# An antibody Fv against the helical face of an HPt domain

The surface covered by this antibody Fv was a mostly helical face of an HPt domain-containing protein from Hyphomicrobiales incertae sedis. It mixed acidic side chains with nonpolar patches of leucine, alanine and phenylalanine. All structures and binding changes described here were computational predictions, not experimental observations.

Target sequence: MLVAQRIESSAFDRPLDLVHLSRQTLGDRHLEREVLSIFRSQARKVLFQLEALTDPSNRLEIAHALNGSAKGVGAWRVATAAEALENAARTGAPVGEPLAVLAECISEVVGEIEDLLTEA

Starting design: VH: QVQLKQSGPGLVQPGGSLSITCTVSGFPLRHNWVHWVRQSPGKGLEWLGVIDDGGDTNYNTPFTSRLSINKDNSKSQVFFKMNSLQSNDTAIYYCARSLNNPHAPFDYWGQGTLVTVSA VL: DIQMTQSPVILSVSPGERVSFSCRASQSVGLRLHWYQQRTNGSPRLLIKYASALDSGIPSRFSGSGSGTDFTLSINSVESEDIADYYCQQTGGTPHTFGAGTKLELK

Predicted complex (target, then binder):
């Protein structure tokens, strides 16, 4: 209980919750690296799509998919930002602010993933 | 406190070379991009190129033959070099940071370096 | 290259007035449009990112709107500190291009 709560609080301070990721991959480091590489590519692709879209009809679906993937790997800030963009798209609110926040969160987690993947 | 500090002003003879060092603080170069932009009365703000988080560069086409951007992540320094300057290269040269994606805005700028190419 | 056209060249207004700055791209840039303020002898300062998001520390009297090719920056009540040049920038393609700027001045 206390360990899980401390880990969750620390995980919100970091771009990537490595404890969550380790649990999801059962400690398999090779699988962790593959999952992180896939998520990095997806996050960049989704951001580029959302930046280019002028039609709100696709924003909700794209943001929802990223939200799910981010939760899966423990990228909680990306998940929160993607959810905010989902809500803006759903309500017809301006998406510039949630998009800017999402871009920032993706930049942070991509940097963290790059560091992890370049370790020997 | 994110800062980009540029080396001081330069006077360059025609055909000469320009070197500017941009020293950054408050963010790691290994996770961020640094762009170079110049500002002149004739052409306004003109994007010259970028060095990405991995050290790869992309230059604006007119400058590809004479522009070189390099960095040292451990010193937090980006090095701008341009060769074969002519009078129309007189401008204020800026370094600017963006996040590590190709469509991000330039959220922090250096103070600018005035470069004068004298006849 | 994507051309960015700003209008008008100069805006002359009284303090407290609302002003709007126009920026047009020669092809769609989606939401990849950003606005900068440059005061005399200063460096550009990011105001608005992704068409409508205020950068940190930017007063709420600034706002941005638009997508695709047509974008607007607005100041709902001009203050003397807002006297500057304003530039739009597209980052939808390389080279990243800026408009020629609009100068804001007081009458």
């Amino acid at each position: 209980m206390l360990v899980a709560q401390r880990i969750e609080s620390s995980a919100f301070d970091r771009p990537l919750d490595l404890v969550h990721l380790s649990r999801q991959t059962l400690g398999d480091r090779h699988l962790e690296r593959e999952v992180l590489s896939i998520f990095r590519s997806q996050a960049r692709k989704v951001l580029f799509q959302l930046e280019a879209l002028t039609d709100p009809s696709n924003r909700l679906e794209i943001a929802h998919a990223l939200n799910g993937s981010a939760k899966g790997v423990g990228a909680w800030r990306v998940a929160t930002a993607a959810e905010a963009l989902e809500n803006a798209a759903r309500t017809g609110a301006p998406v510039g602010e949630p998009l800017a926040v999402l871009a920032e969160c993706i930049s942070e987690v991509v940097g963290e993933i790059e560091d992890l993947l370049t370790e020997a | 406190q994110v800062q980009l500090k540029q080396s001081g002003p330069g006077l360059v003879q025609p055909g000469g070379s320009l070197s500017i060092t941009c020293t950054v603080s408050g963010f790691p170069l290994r996770h961020n991009w640094v762009h170079w932009v110049r500002q002149s009365p004739g052409k306004g703000l003109e994007w010259l190129g970028v060095i990405d988080d991995g050290g790869d560069t992309n230059y604006n086409t007119p400058f590809t033959s004479r522009l070189s951007i390099n960095k040292d992540n451990s010193k937090s320094q980006v090095f701008f070099k341009m060769n074969s300057l002519q009078s129309n290269d007189t401008a204020i040269y800026y370094c600017a940071r963006s996040l590590n994606n190709p469509h991000a805005p330039f959220d922090y700028w250096g103070q600018g370096t005035l470069v004068t190419v004298s006849a | 290259d994507i051309q960015m056209t700003q209008s008008p060249v100069i805006l002359s207004v009284s303090p407290g007035e609302r002003v709007s700055f126009s920026c047009r791209a020669s092809q769609s840039v989606g939401l990849r449009l950003h606005w900068y303020q440059q005061r005399t002898n200063g460096s550009p300062r990011l105001l608005i990112k992704y068409a409508s998001a205020l950068d940190s520390g930017i007063p709420s009297r600034f706002s941005g709107s638009g997508s695709g090719t047509d974008f607007t920056l607005s100041i709902n009540s001009v203050e003397s500190e807002d006297i500057a040049d304003y530039y739009c920038q597209q980052t939808g393609g390389t080279p990243h291009t800026f408009g020629a700027g609009t100068k804001l001045e007081l009458k």

Antibody residues are marked VH or VL and numbered sequentially along each chain. Each design was made from, and compared with, the best one so far, called the parent.

## The VL loops around target Glu51

The first design combined VL Tyr50Gly and VL Leu54Phe, both in CDR-L2. The tyrosine had hydrogen-bonded to target Glu51 and lain against target Glu51, Leu99, Ala100 and Ala103, while the leucine only grazed target Glu97. In the prediction, this variant looked like a far worse binder than the parent, and no reliable bound arrangement emerged. Glycine offers neither a ring nor a hydroxyl, so losing the tyrosine was a plausible cause, although the mutations were not separated.

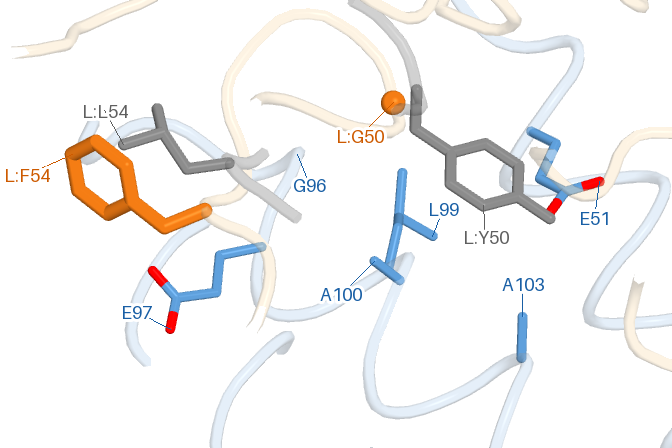
VL Tyr50Gly and Leu54Phe, with old side chains in gray, new ones in orange, and target residues including Glu51, Glu97 and Leu99 in blue. These views use one predicted model apiece and draw its polar contacts as dashes; the text follows the consensus of the predictions, so the two can differ.

The next design paired VL Leu54Phe with VL Leu31Trp in CDR-L1. VL Leu31 had rested on target Leu99 and made a backbone-to-backbone hydrogen bond with target Glu51. Carrying these mutations, the binder was expected to attach much less firmly. Its placement was too uncertain to assign contacts. Tryptophan may have fitted the leucine's site poorly, but the phenylalanine could also have contributed.

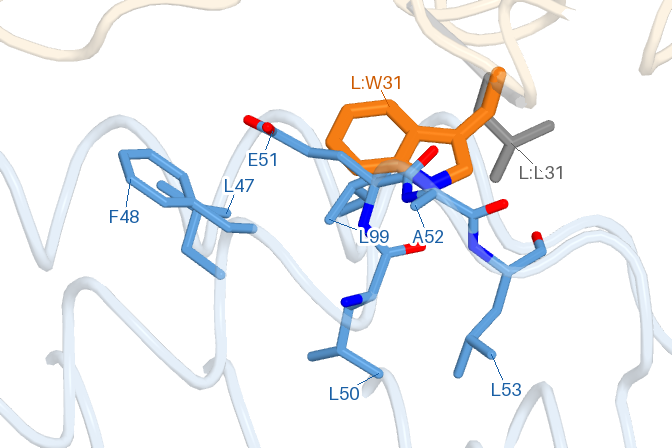
VL Leu31Trp, superimposed on the parent's pose, near target Leu50, Glu51 and Leu99.

VL Gly30Ala and VL Tyr50Lys changed a glycine that lightly touched target Glu51, Ala52 and Thr54, along with the tyrosine spanning target Glu51 and the nonpolar patch beside it. This pair was computed to underperform the parent by a wide margin, and the complex could not be modelled with confidence. Lysine might seem a natural partner for glutamate, but it probably could not replace a broad aromatic surface. The alanine's share remained unknown.

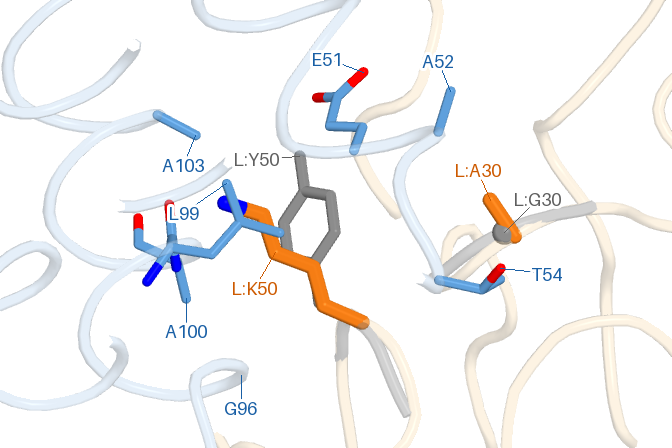
VL Tyr50Lys and Gly30Ala, overlaid on the parent's pose, near target Glu51, Ala52, Leu99 and Ala100.

## The VH loops near target Ser107

VH Asp53Phe altered a CDR-H2 residue that just reached target Arg44. It came with VH Asn100Thr in CDR-H3, where the asparagine had both packed against and hydrogen-bonded to target Ser107. Together they greatly weakened the predicted interaction. No dependable structure was available to explain why, though a shorter, branched side chain beside target Ser107 or a bulky ring replacing a charge could each have been costly.

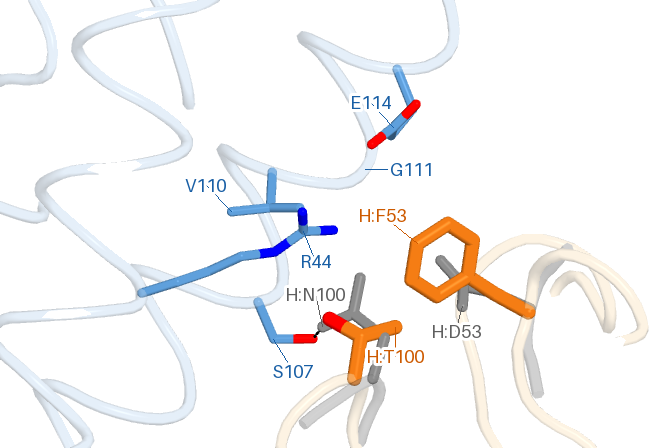
VH Asn100Thr and Asp53Phe with target Arg44, Ser107, Val110, Gly111 and Glu114.

## CDR-L1 and the nearby framework

VL Leu31Ile, made alone, exchanged the leucine on target Leu99 for its isomer. Placed in the parent, it shifted computed binding very unfavorably and left the Fv without a well-defined position. Isoleucine branches closer to the backbone, which here had bonded to target Glu51. Taken with the tryptophan design, this suggested that the site depended on leucine's shape as well as its hydrophobicity.

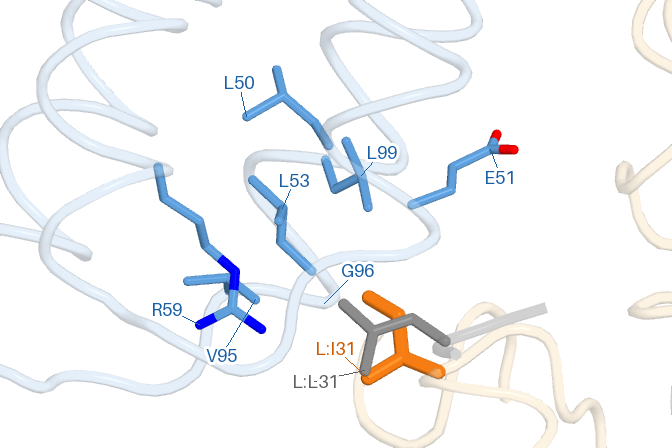
VL Leu31Ile among target Leu50, Glu51, Leu53, Val95 and Leu99.

The binder was next altered by VL Gly30Tyr and VL Lys49Met. The glycine had skimmed target Ala52 and its neighbors, and the framework lysine had leaned on target Ala100. The modelled grip loosened. Tyrosine now lay against target Ala52 and methionine kept the contact with target Ala100, so the contacts did not explain the decline. Losing glycine's flexibility, or a positive charge near an acidic surface, might have mattered.

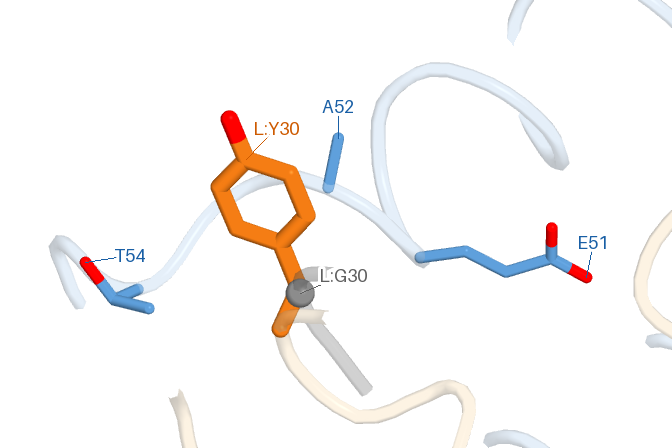
VL Gly30Tyr beside target Glu51, Ala52 and Thr54.

VL Gly30His changed the same lightly contacting glycine by itself. This variant looked like a worse binder in the model. Histidine packed against target Ala52 and hydrogen-bonded to its backbone, but VL Leu31 lost its backbone bond to target Glu51, and VL Arg32 lost its packing on target Ala52. A side chain here apparently disturbed the neighboring residues, an inference consistent with the alanine and tyrosine designs.

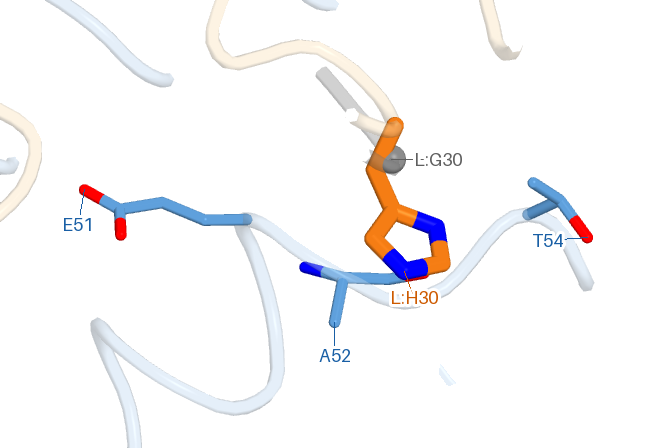
VL Gly30His beside target Glu51, Ala52 and Thr54.

## CDR-H1 and CDR-H3 along the helices

VH His31Arg and VH Asn101His were introduced together. The CDR-H1 histidine had sat on target Gly111, hydrogen-bonding to its backbone and to target Asp115, while the CDR-H3 asparagine had touched target Leu47. With both mutations, the binder was predicted to attach more firmly, and this design became the parent.

VH Arg31 stayed against target Gly111 and formed salt bridges with target Glu112 and Asp115. VH His101 kept the contact with target Leu47 and added a hydrogen bond to target Glu51. A long cationic side chain and a hydrogen-bond donor both suit carboxylates, so either or both could have supplied the gain.

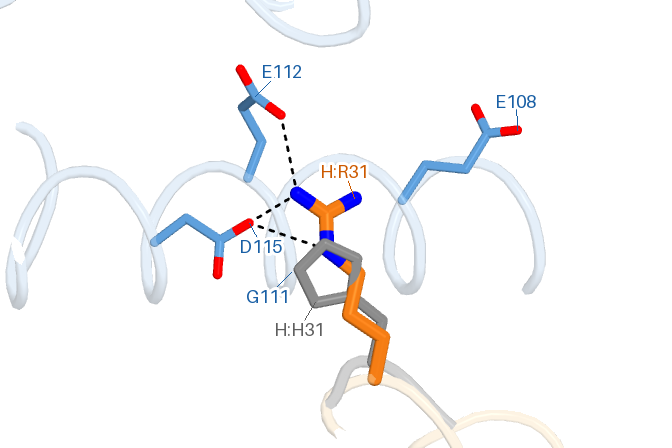
VH His31Arg with target Glu108, Gly111, Glu112 and Asp115.

VH Asn100Pro and VL Leu54Asn replaced the asparagine bonded to target Ser107 and the leucine at the edge of target Glu97. In predicted binding, this design underperformed the new parent. Proline still touched target Ser107 but made no hydrogen bond, and VL Asn54 had no lasting contact. VH Leu99 also lost its packing on target Ser107, as did VL Tyr50 on target Ala103, suggesting that the Fv had settled differently.

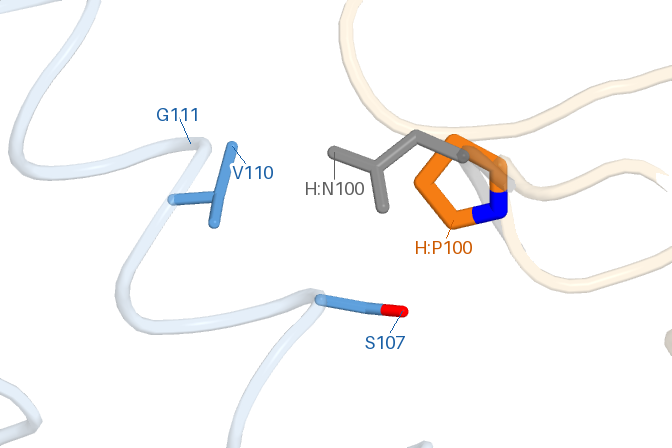
VH Asn100Pro near target Ser107, Val110 and Gly111.

VH Asn100Thr returned alongside VH His101Gln, changing the residues that hydrogen-bonded to target Ser107 and Glu51, respectively. The pair sharply weakened the computed interaction. Threonine kept the bond to target Ser107 but lost the packing, whereas glutamine kept its packing on target Leu47 but lost the bond to target Glu51. This loop probably benefited from having close fit and hydrogen bonding together.

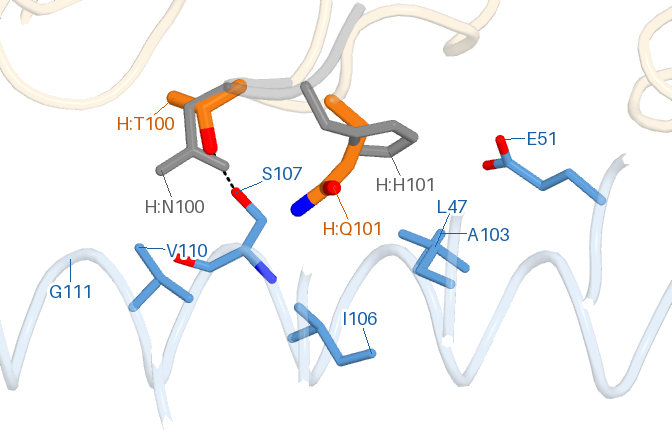
VH His101Gln and Asn100Thr with target residues including Leu47, Glu51 and Ser107.

VH His103Tyr changed a CDR-H3 residue lying against target Phe48 and Glu51. Its companion, VL Lys49Arg, changed the lysine that in this parent touched target Ala100 and formed a salt bridge with target Glu104. These mutations shifted predicted binding strongly for the worse. Both new residues kept their predecessors' contacts, but VH His101 lost its hydrogen bond to target Glu51. The larger ring may have displaced that nearby histidine, although the arginine could not be ruled out.

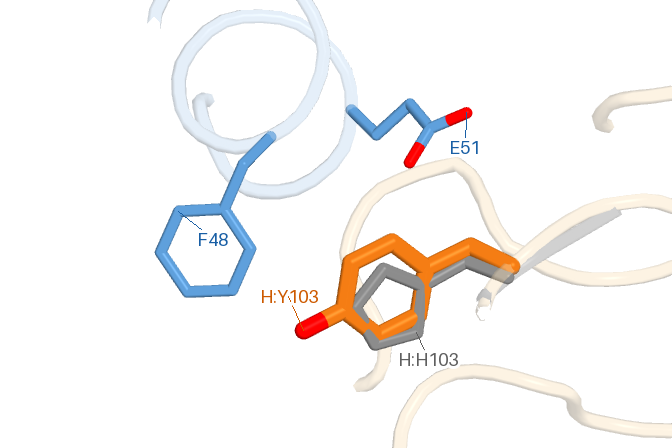
VH His103Tyr beside target Phe48 and Glu51.

## The rim of the interface

The binder was then altered by VH Asn32Tyr, at a CDR-H1 position with no persistent target contact. Its predicted grip tightened, and this design became the parent. Tyrosine made no persistent contact either, so the contacts offered no explanation. It may have helped support the loop carrying VH Arg30 and Arg31.

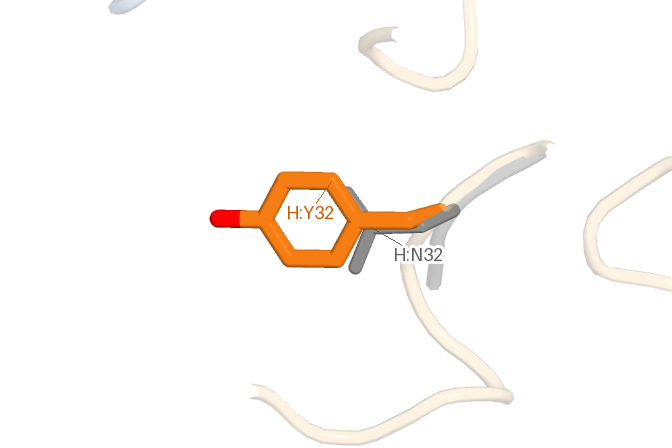
VH Asn32Tyr, with no target residue close enough to be drawn.

VH Asp53Asn and VH Gly54Asn changed adjacent CDR-H2 residues, neither of which consistently touched the target in this parent. The variant looked like neither a better nor a worse binder in the prediction, and the parent was retained. VH Asn53 hydrogen-bonded to target Glu114, VH Asn54 brushed the same residue, and VH Asn100 gained a bond to the backbone of target Ser107. Such bonds may only have repaid the cost of displacing water.

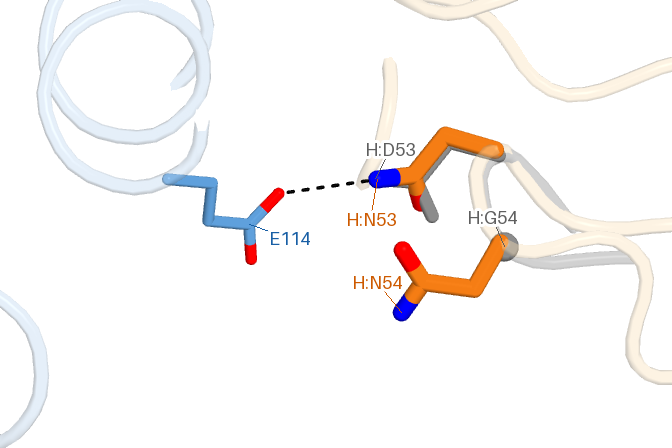
VH Asp53Asn and Gly54Asn near target Glu114.

VL Val29Asn and VL Ala53Lys replaced a valine in marginal contact with target Glu51 and an alanine resting on target Glu97. Carrying them, the binder was expected to hold far less firmly. Yet the lysine packed against target Glu97 and Ala100 and formed a salt bridge with the former, while the asparagine still grazed target Glu51. These contacts did not account for the loss. The valine might have supported CDR-L1 from within, a role poorly suited to asparagine.

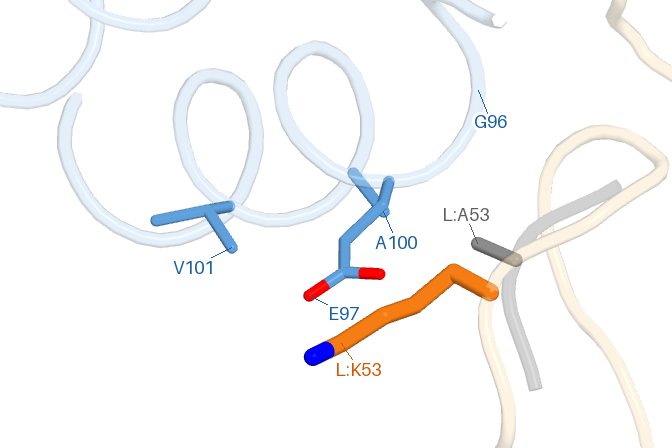
VL Ala53Lys with target Gly96, Glu97, Ala100 and Val101.

## The whole interface

The best design overall carried VH His31Arg, Asn32Tyr and Asn101His, with VL unchanged. It was predicted to bind better than the starting design, and its interface was modelled with moderate confidence.

Final design: VH: QVQLKQSGPGLVQPGGSLSITCTVSGFPLRRYWVHWVRQSPGKGLEWLGVIDDGGDTNYNTPFTSRLSINKDNSKSQVFFKMNSLQSNDTAIYYCARSLNHPHAPFDYWGQGTLVTVSA VL: DIQMTQSPVILSVSPGERVSFSCRASQSVGLRLHWYQQRTNGSPRLLIKYASALDSGIPSRFSGSGSGTDFTLSINSVESEDIADYYCQQTGGTPHTFGAGTKLELK

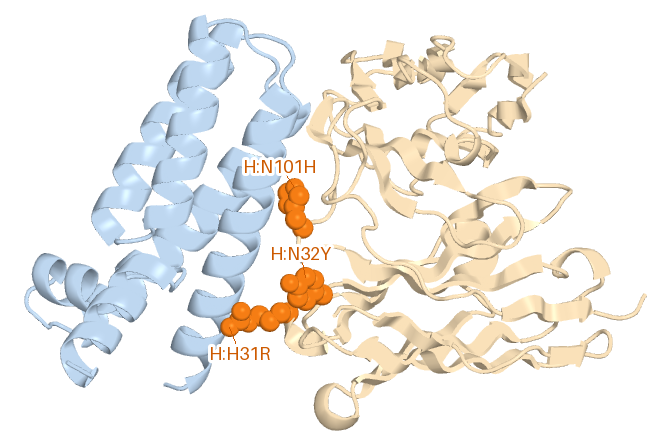
The final complex, with the target in pale blue, the binder in pale orange, and side chains that differ from the start as orange spheres.

The predictions favored a binder that surrounded target Glu51. VL Arg32 supplied a salt bridge, VL Tyr50 and VH His101 supplied hydrogen bonds, VL Leu31 bonded backbone to backbone, and VH His103 packed alongside. The adjoining patch around target Leu99 suited leucine at VL 31 and an aromatic tyrosine at VL 50. Farther along, the favored design placed asparagine at VH 100 against target Ser107 and met the acidic residues with positive charge: VL Lys49 at target Glu104, VH Arg30 at target Asp115, and VH Arg31 at target Glu112 and Asp115. Tyrosine was favored at VH 32 even without steady contact.

The predictions argued against adding a side chain at VL Gly30 or reshaping VL Leu31. On the less direct evidence of paired mutations, they also discouraged replacing VL Tyr50 or VH Asn100, His101 and His103. Neither a conservative substitution nor an added polar contact ensured better predicted binding, and every design that lost a hydrogen bond to target Glu51 fared worse.